# A helical minibinder against an Alteromonas tRNA methyltransferase

The starting design is a 65-residue minibinder that lays its second and third helices across a loop-rich face of the target, tRNA1(Val) (adenine(37)-N6)-methyltransferase from Alteromonas. All structures and binding effects described here come from computational prediction, not from experiments.

Target sequence: MFRCKQFNVAQDKCAMKVNTDSLILGSWVAPNNAQSLLDIGTGTGILALMLAQETVESAKILALEVDKNAAEQARDNVRVSKWPNKITVLHQALDEYEPEVRFDIIVSNPPYFEHVNKSTNAYHTQTKSRTVARQTRLLTPLALFQFSASHLKNGGSLYCLYPFQRVEEIKQAAFSCGFSLAEQLTVKHNNESDPYLCAFRFQAHSGDDTSKVQGQEQTLTSRMQAEQELSIRELEGTYTPDFKALCQAFYLNF

Starting binder: NDEEMEEEMERLLDYLESDEPLDEDDFEEIEERLVEFYNVENDRHRELYYKIYTLFYRRYEAYLE

Predicted structure:
Amino acid sequence: MFRCKQFNVAQDKCAMKVNTDSLILGSWVAPNNAQSLLDIGTGTGILALMLAQETVESAKILALEVDKNAAEQARDNVRVSKWPNKITVLHQALDEYEPEVRFDIIVSNPPYFEHVNKSTNAYHTQTKSRTVARQTRLLTPLALFQFSASHLKNGGSLYCLYPFQRVEEIKQAAFSCGFSLAEQLTVKHNNESDPYLCAFRFQAHSGDDTSKVQGQEQTLTSRMQAEQELSIRELEGTYTPDFKALCQAFYLNF
Amino acid sequence: NDEEMEEEMERLLDYLESDEPLDEDDFEEIEERLVEFYNVENDRHRELYYKIYTLFYRRYEAYLE
């Protein structure tokens, strides 16, 4: 059971458990007055529940999950929460999902594992690994960005989370789909650690936006940066003020 | 338990830091181990997990070249 101040999340039916990564991403999202939101690869429903807590009462949240057992667990977690009518869980793969609406915000903490070209050796893969590998193949960075570019409203935001090692790959994939980078949060364990995780807010563009039109000058002048850094702990091991402030609405330990 | 998990993760990190050549079966096996390690709840183990992930990804990209 993963426990928050206003809700709890059962996770015994999910291959991928909730951890501080999801807490960081969900806390970092700024929902403002968003009315339509999508959580892609919802797993236990943790991000959808965090969004429900922080969005206006009229907001509606769709939560997409390809794994049947995870989707059922997410539905149960939603049903017992304070927001049973605010979140709808859909058991569906992203590539089969055709929403009839566009979203103000899309959020995803996708699996980070890409099945590394195991064309002939997947025969001996364990059941848990096959579930995670399937989820990874269905929710690649490119798939996420292509879907999001097609289904965000103009000026809508995609929030996502990836290992720091992949930052340049992720940025290039997003830019190739027409996103600009509005904000980036680089996460470290402490001030002396190497960065290990990065949250992004990518913003959708449409129409006559010239950031993608006429080559190099647009690329240089259209870069948006709000680069932030977060250390979770002080060197002596206590949580930093920044981490406490970020996660205050959710994390039980402050 | 957390001590056993940490020891296993440290052994894998040491292995990836070594010069031992890796083949496709090795990469598949390590990826399966990373799936299991994703579920660590201790944030210091999370840091160790990402060190392993980074080195695995770096070595796999070099293997493909």
């Amino acid at each position: 059971m993963f426990r928050c101040k206003q809700f709890n999340v059962a996770q015994d039916k999910c291959a991928m458990k909730v951890n501080t990564d999801s807490l960081i991403l969900g806390s970092w999202v700024a929902p403002n007055n968003a009315q339509s939101l999508l959580d892609i690869g919802t797993g236990t429903g943790i991000l959808a529940l965090m969004l429900a807590q922080e969005t206006v009462e009229s907001a509606k949240i769709l939560a997409l999950e390809v794994d049947k057992n995870a989707a059922e667990q997410a539905r149960d977690n939603v049903r017992v929460s304070k927001w049973p009518n605010k979140i709808t869980v859909l058991h569906q793969a992203l590539d089969e999902y055709e929403p009839e609406v566009r979203f103000d915000i899309i959020v995803s903490n996708p699996p980070y594992f890409e099945h590394v070209n195991k064309s002939t050796n997947a025969y001996h893969t364990q059941t848990k690994s096959r579930t995670v590998a399937r989820q990874t193949r269905l929710l690649t960075p490119l798939a996420l960005f292509q879907f999001s570019a097609s289904h965000l409203k103009n000026g809508g935001s995609l929030y996502c989370l990836y290992p720091f090692q992949r930052v340049e790959e992720i940025k290039q994939a997003a830019f190739s789909c027409g996103f600009s980078l509005a904000e980036q949060l680089t996460v470290k364990h402490n001030n002396e650690s190497d960065p290990y995780l990065c949250a992004f807010r990518f913003q959708a563009h449409s129409g006559d936006d010239t950031s993608k039109v006429q080559g190099q000058e647009q690329t240089l002048t259209s870069r948006m940066q709000a680069e932030q850094e977060l250390s979770i702990r002080e060197l002596e091991g206590t949580y930093t003020p920044d981490f406490k402030a970020l996660c205050q609405a959710f994390y039980l330990n402050f | 338990n957390d001590e056993e998990m940490e020891e296993e993760m440290e052994r894998l990190l040491d292995y990836l830091e070594s010069d031992e050549p890796l083949d496709e079966d090795d990469f598949e096996e390590i990826e399966e181990r990373l799936v299991e390690f994703y579920n660590v709840e201790n944030d210091r183990h999370r840091e160790l997990y990402y060190k392993i992930y980074t080195l695995f990804y770096r070595r796999y990209e070099a293997y493909l070249e």

Helix 2 gathers Leu34, Val35 and Tyr38 around the target's Phe113. Helix 3 sets Tyr50 and Tyr53 against target Tyr112 and Pro163, while its Asp43 and Arg46 form salt bridges with target Arg233 and Asp21, respectively. Each step makes substitutions in the baseline, meaning the best binder so far.

## Step 1: E36W and R44Q

Binder Glu36 grazes target Lys128, and Arg44, early in helix 3, rests on target His189. The variant's predicted grip tightens, so it becomes the baseline. Trp36 finds no steady partner, Gln44 keeps the histidine contact, and binder Glu28 now meets target His115. These contacts do not clearly explain the gain.

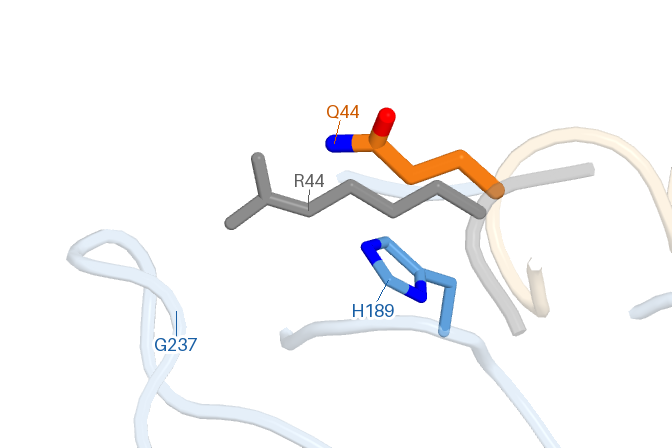
R44Q beside target His189 and Gly237, with the old side chain gray, the new one orange and target residues blue. Dashes in these pictures mark polar contacts in a single prediction; the description keeps to bonds found in a majority of the models.

## Step 2: R46I and Y60F

On the baseline's helix 3, Arg46 lies against target Asn19 and Tyr196, while Tyr60 brushes target Arg134. The modelled interaction loses strength, and the baseline stands. Phe60 reaches target Leu138, but Ile46 retains only Tyr196. A short hydrocarbon may suit the polar patch around Asn19 poorly, though either substitution could be responsible.

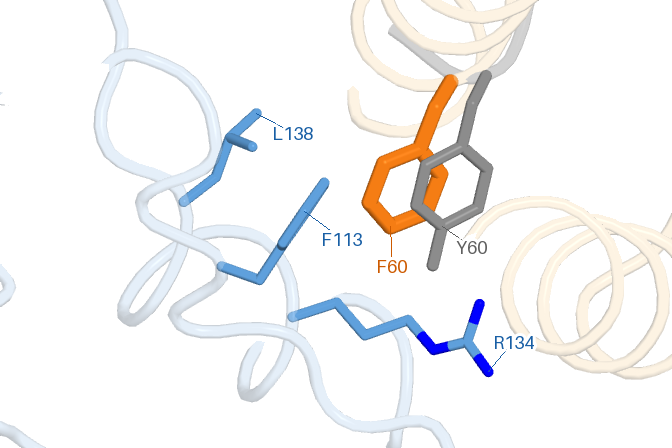
Y60F with target Phe113, Arg134 and Leu138.

## Step 3: Y49F and T54M

Also on helix 3, Tyr49 skims target Met16 and Tyr112, and Thr54 contacts target Gln165 and Arg166. The pair is predicted to make a tighter binder and is carried forward. Phe49 settles on target Phe113, and Met54 adds target Pro163 to threonine's partners. Both plausibly extend the nonpolar packing, one by shedding a hydroxyl and the other through a longer, flexible side chain.

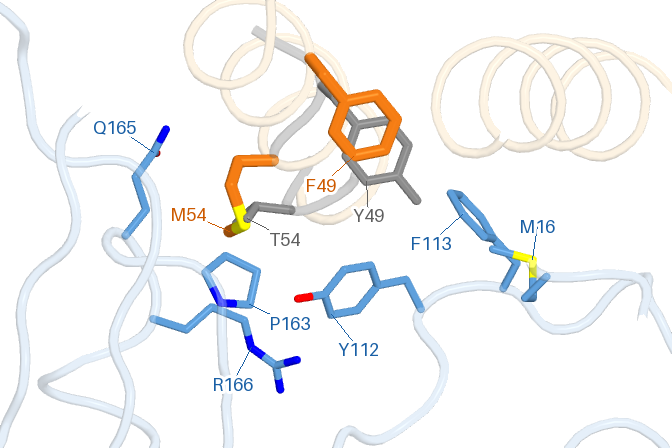
T54M and Y49F among target Tyr112, Phe113, Pro163, Gln165 and Arg166.

## Step 4: E32Q and F49Q

Glu32 on helix 2 forms a salt bridge with target Lys118, and binder Phe49 leans on target Phe113. Once both become glutamine, expected affinity is much lower, so neither change stays. Neither glutamine holds a steady target contact. I suspect the missing ring, since a polar amide is a poor replacement in an aromatic cluster.

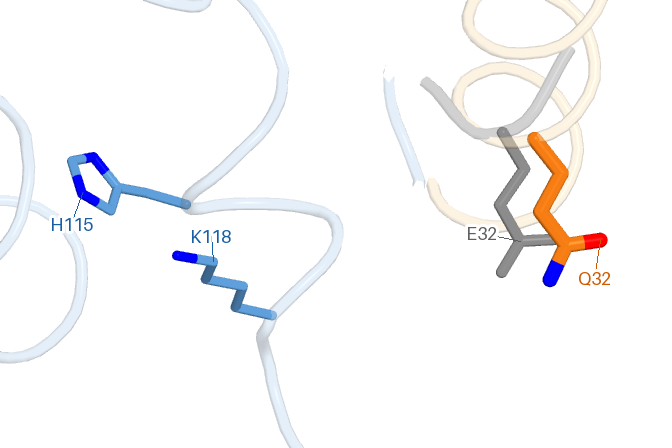
E32Q near target His115 and Lys118.

## Step 5: E31W and E47R

Binder Glu31 touches target Phe113 and hydrogen-bonds to the backbone of the adjoining Glu114 and His115. Binder Glu47 bonds to the backbone of target Asp194, despite their like charges. The computed grip loosens sharply, and the pair is dropped. In a shifted pose, Trp31 still touches Phe113 and Arg47 lies against target Asp194 and Tyr196, but the backbone bonds are gone. Extra bulk and a complementary charge apparently cannot replace them.

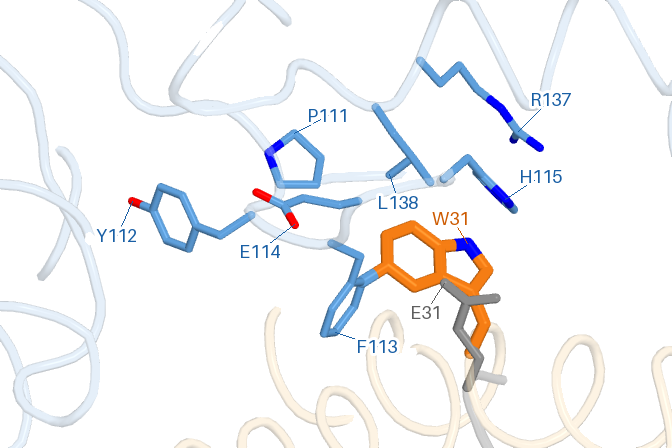
E31W beside target Phe113, Glu114 and His115.

## Step 6: D25L and L34Y

On helix 2, Asp25 has no steady partner, whereas Leu34 presses against target Phe113. The predicted interaction is far weaker than the baseline's, which stays in place. The variant cannot be placed reliably, so there are no new contacts to read. Tyrosine may crowd the space around Phe113, although D25L could also contribute.

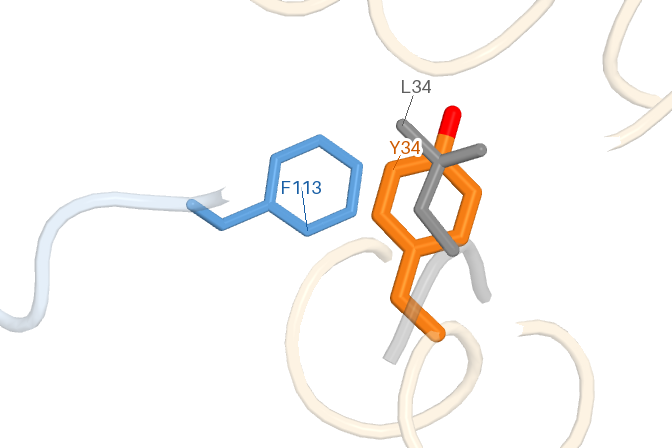
L34Y with target Phe113.

## Step 7: E24R and Y50W

Binder Glu24 pairs with target Arg130 and Arg134. Binder Tyr50 sits among target Pro163, Tyr196 and Leu197, hydrogen-bonding to target Asp21 and Tyr112. These substitutions are expected to make a looser binder and are set aside. The pose shifts, Arg24 only grazes target Val116, and Trp50 keeps the packing without either hydrogen bond. Both the lost hydroxyl and the reversed charge are plausible costs.

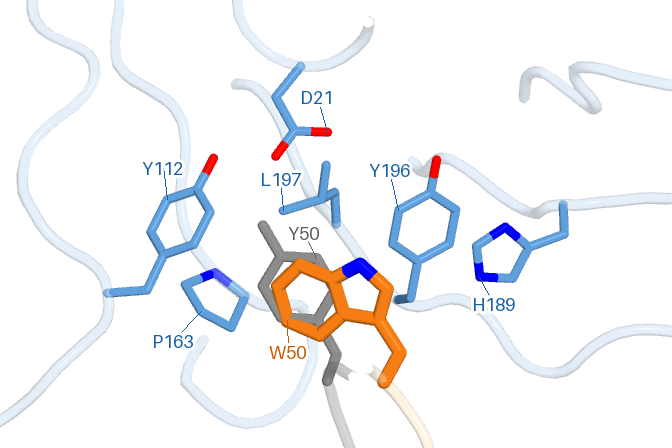
Y50W among target Asp21, Tyr112, Pro163, His189, Tyr196 and Leu197.

## Step 8: E28Y and M54T

Glu28 on helix 2 makes a salt bridge to target Arg130, and binder Met54 spans target Pro163, Gln165 and Arg166. With both replaced, predicted affinity is lower, and the baseline holds. The binder shifts, with Tyr28 against target Lys118 and Arg130. Thr54 hydrogen-bonds to Gln165 but loses the other two partners, which agrees with step 3 in suggesting that methionine's reach is useful.

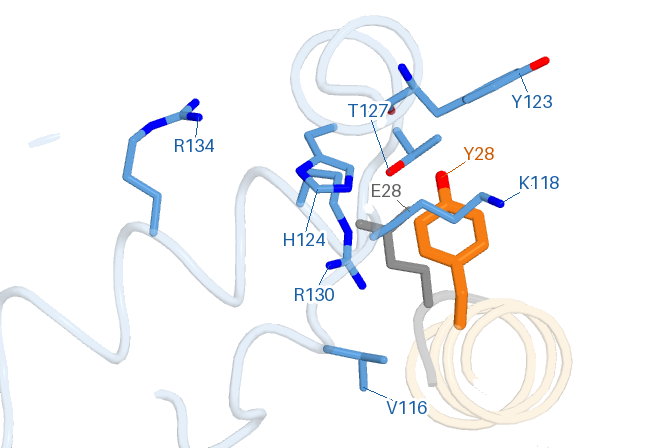
E28Y near target Lys118, Arg130 and Arg134.

## Step 9: E32P and V40D

Binder Glu32 pairs with target Lys118, while Val40, in the loop between helices 2 and 3, has no steady partner. The modelled grip tightens, and this variant becomes the baseline. Pro32 gives up the salt bridge and Asp40 just brushes target Asn19, but binder Asp43 gains a hydrogen bond to target Tyr239. The benefit may therefore be indirect, through the seating of helix 3. The bridge looks dispensable, which points toward F49Q as the trouble in step 4.

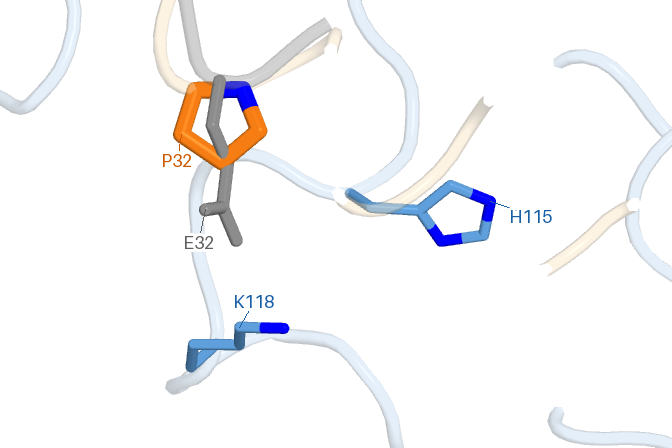
E32P near target His115 and Lys118.

## Step 10: E24V and E47G

In this baseline, binder Glu24 has no steady contact, and Glu47 lies on target Tyr196, close to the like-charged target Asp194. The computed interaction keeps about the same strength, and the pair is not adopted. Val24 skims target Tyr123 and His124, and Gly47 hardly reaches Tyr196. Neither glutamate seems essential here, so the losses in steps 5 and 7 may owe more to the incoming arginines or to E31W and Y50W.

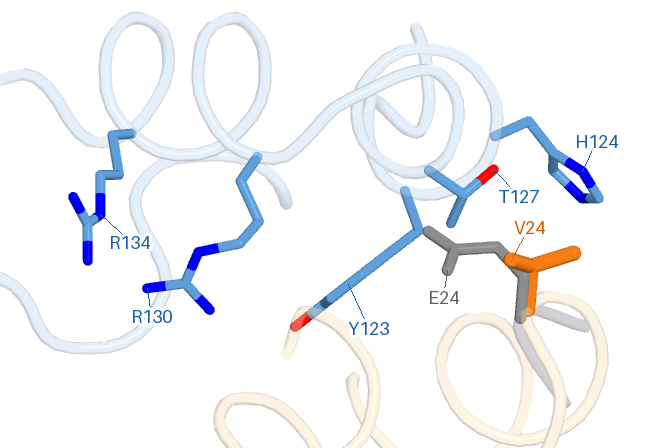
E24V with target Tyr123, His124, Arg130 and Arg134.

## Step 11: N39D and M54Y

Asn39, ending helix 2, hydrogen-bonds to the backbone of target Ala15 and Lys17, while binder Met54 covers target Pro163, Gln165 and Arg166. The prediction is a much looser binder, so both substitutions are discarded. In a shifted pose, Asp39 gains a salt bridge to target Lys128 but loses the Ala15 bond, presumably because a carboxylate cannot donate as an amide does. Tyr54 touches only Gln165 and may be too rigid to follow this surface.

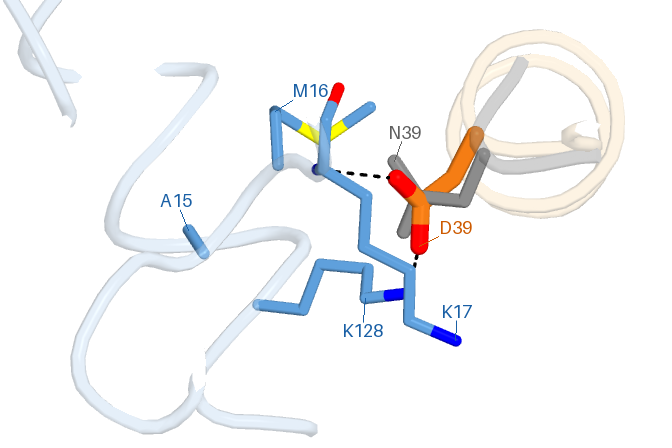
N39D with target Ala15, Met16, Lys17 and Lys128.

## Step 12: D25L and V35Y

Binder Asp25 again has no steady partner, and Val35 nestles among target Met16, Phe113 and Val116. With these substitutions, expected affinity falls steeply, and the baseline remains. Leu25 finds nothing to hold, Tyr35 loses Val116, and the pose shifts, taking binder Tyr38 off Phe113. Crowding is a reasonable explanation, but D25L is shared with step 6 and could underlie both losses.

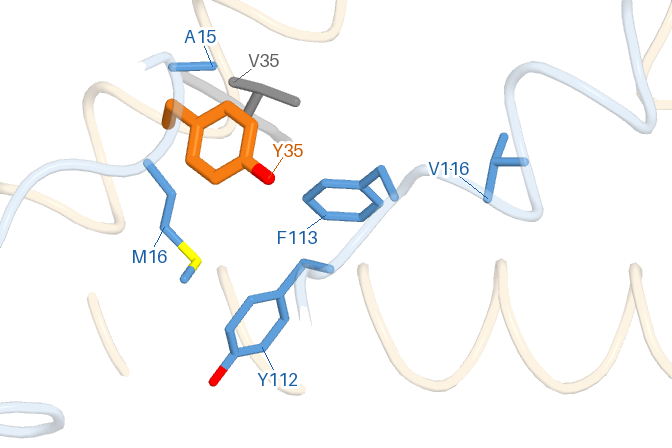
V35Y among target Met16, Phe113 and Val116.

## Step 13: Y38F and D43P

Binder Tyr38 contacts target Met16, Asn19, Tyr112 and Phe113, and binder Asp43 engages target Thr20, Arg233 and Tyr239. The predicted grip loosens greatly, and neither change is kept. Phe38 loses Phe113. Pro43 touches Arg233 and makes a backbone hydrogen bond to target His189, but forfeits the salt bridge and the Tyr239 bond. Losing that polar anchor probably matters, though the missing hydroxyl at position 38 may too.

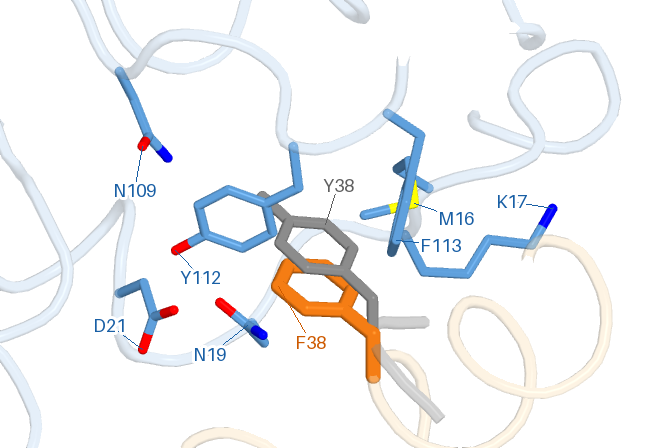
Y38F with target Met16, Asn19, Asp21, Tyr112 and Phe113.

## Step 14: E24D and Q44R

Binder Glu24 lacks a steady contact, and Gln44 rests on target His189 and Arg233. The modelled interaction roughly matches that of the baseline, which is retained. Asp24 hydrogen-bonds to target Thr131, and Arg44 keeps only His189. Restoring arginine has no evident cost in this pairing, which cautions against crediting step 1 to glutamine alone.

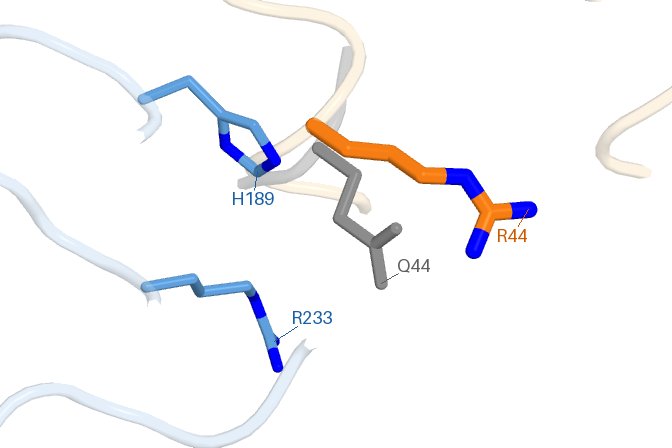
Q44R beside target His189 and Arg233.

## Step 15: E28W and F49H

Binder Glu28 now only brushes target Arg130 and Arg134, while Phe49 sits against target Tyr112 and Phe113. The pair is predicted to make a far looser binder and is dropped. No dependable pose emerges. As in step 4, a more polar residue at position 49 accompanies a large loss, suggesting a need for a nonpolar ring, although the bulky Trp28 could share the blame.

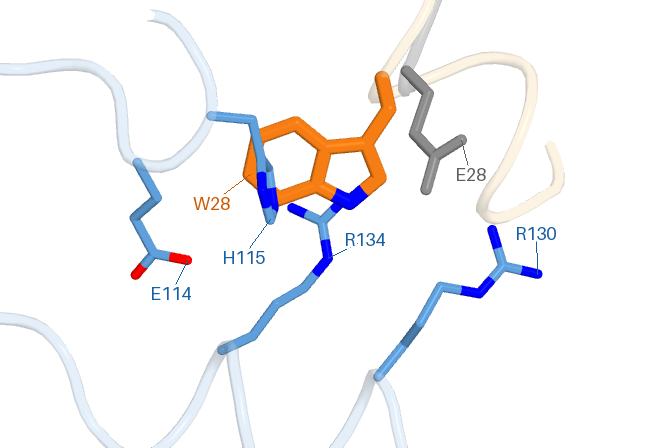
E28W, with the variant laid onto the baseline's pose, near target Glu114, His115, Arg130 and Arg134.

## Step 16: N39S and D43E

Binder Asn39 holds the backbone of target Ala15 and Lys17, and Asp43 bonds to target Arg233 and Tyr239. Once both are replaced, computed affinity is much lower, so the baseline stands. Ser39 preserves both backbone bonds, and Glu43 keeps the salt bridge and adds target Ile232 while losing Tyr239. Side-chain length may matter at these anchors, but such modest contact changes hardly explain so large a drop.

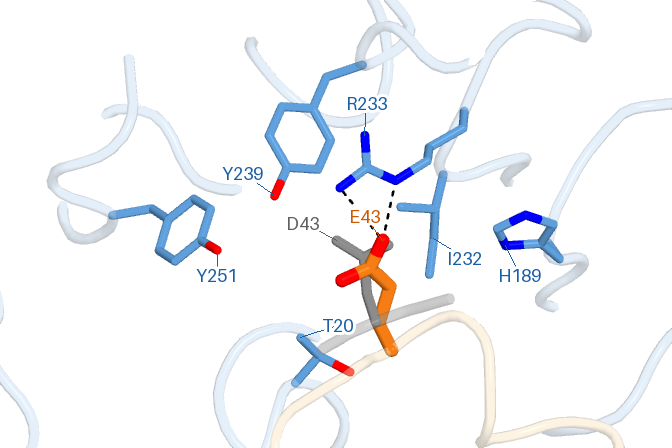
D43E with target Thr20, Ile232, Arg233 and Tyr239.

## Step 17: V35I and Q44S

Binder Val35 contacts target Met16, Phe113 and Val116, and Gln44 meets target His189 and Arg233. The predicted grip neither tightens nor loosens appreciably, and the baseline is unchanged. In a shifted pose, Ile35 keeps Met16 and Phe113, while Ser44 just grazes His189. Binder Asp43 loses its bond to target Tyr239 here too, so that bond alone is unlikely to explain steps 13 and 16.

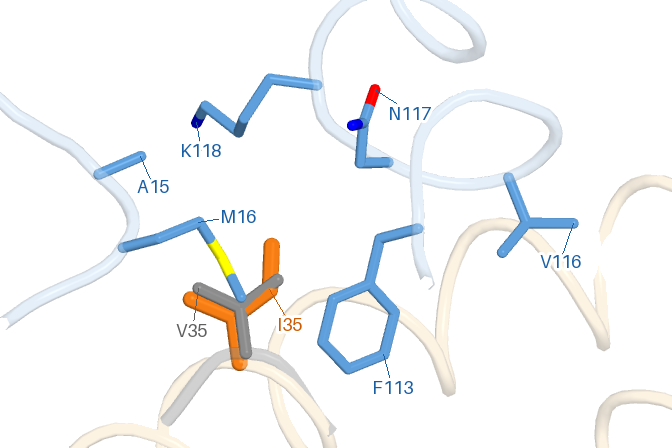
V35I among target Met16, Phe113 and Val116.

## The design with E32P, E36W, V40D, R44Q, Y49F and T54M

The best design is the one from step 9, which also carries the substitutions of steps 1 and 3. It is predicted to bind far better than the start, with a confidently modelled interface.

Final binder: NDEEMEEEMERLLDYLESDEPLDEDDFEEIEPRLVWFYNDENDQHRELFYKIYMLFYRRYEAYLE

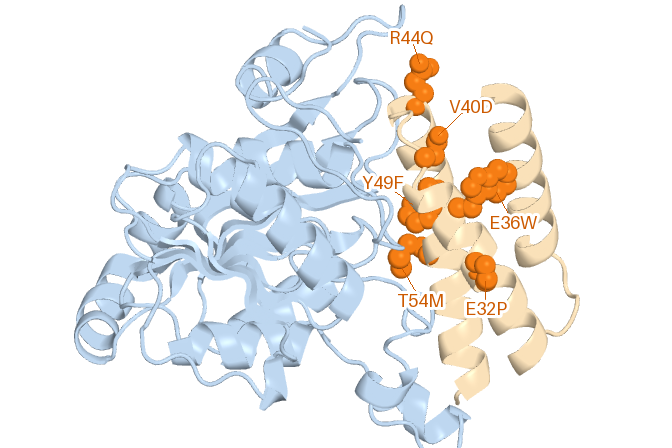
The whole final complex, with the target pale blue, the binder pale orange and side chains that differ from the start as orange spheres.

## What this target wants

The predictions favor a nonpolar cluster around target Tyr112 and Phe113, built from binder Leu34, valine or isoleucine at 35, and the rings of Tyr38, Phe49 and Tyr53. Beside it, they favor tyrosine at 50, which both packs and hydrogen-bonds, and a flexible methionine at 54 reaching target Pro163. Polar anchors frame this core: binder Glu31 and Asn39 bond to the target's backbone, while Asp43 and Arg46 pair with target Arg233 and Asp21. Binder positions 24, 44 and 47 look more forgiving, and position 32 needs no salt bridge.

Because substitutions come in pairs, each single-site preference remains an inference. With that caveat, the predictions argue against polar residues at 49, large aromatics at 28, 31, 34, 35 or 54, tryptophan at 50, leucine at 25 and arginine at 24 or 47. They also favor leaving Asn39 and Asp43 alone, since even conservative replacements there accompany large predicted losses.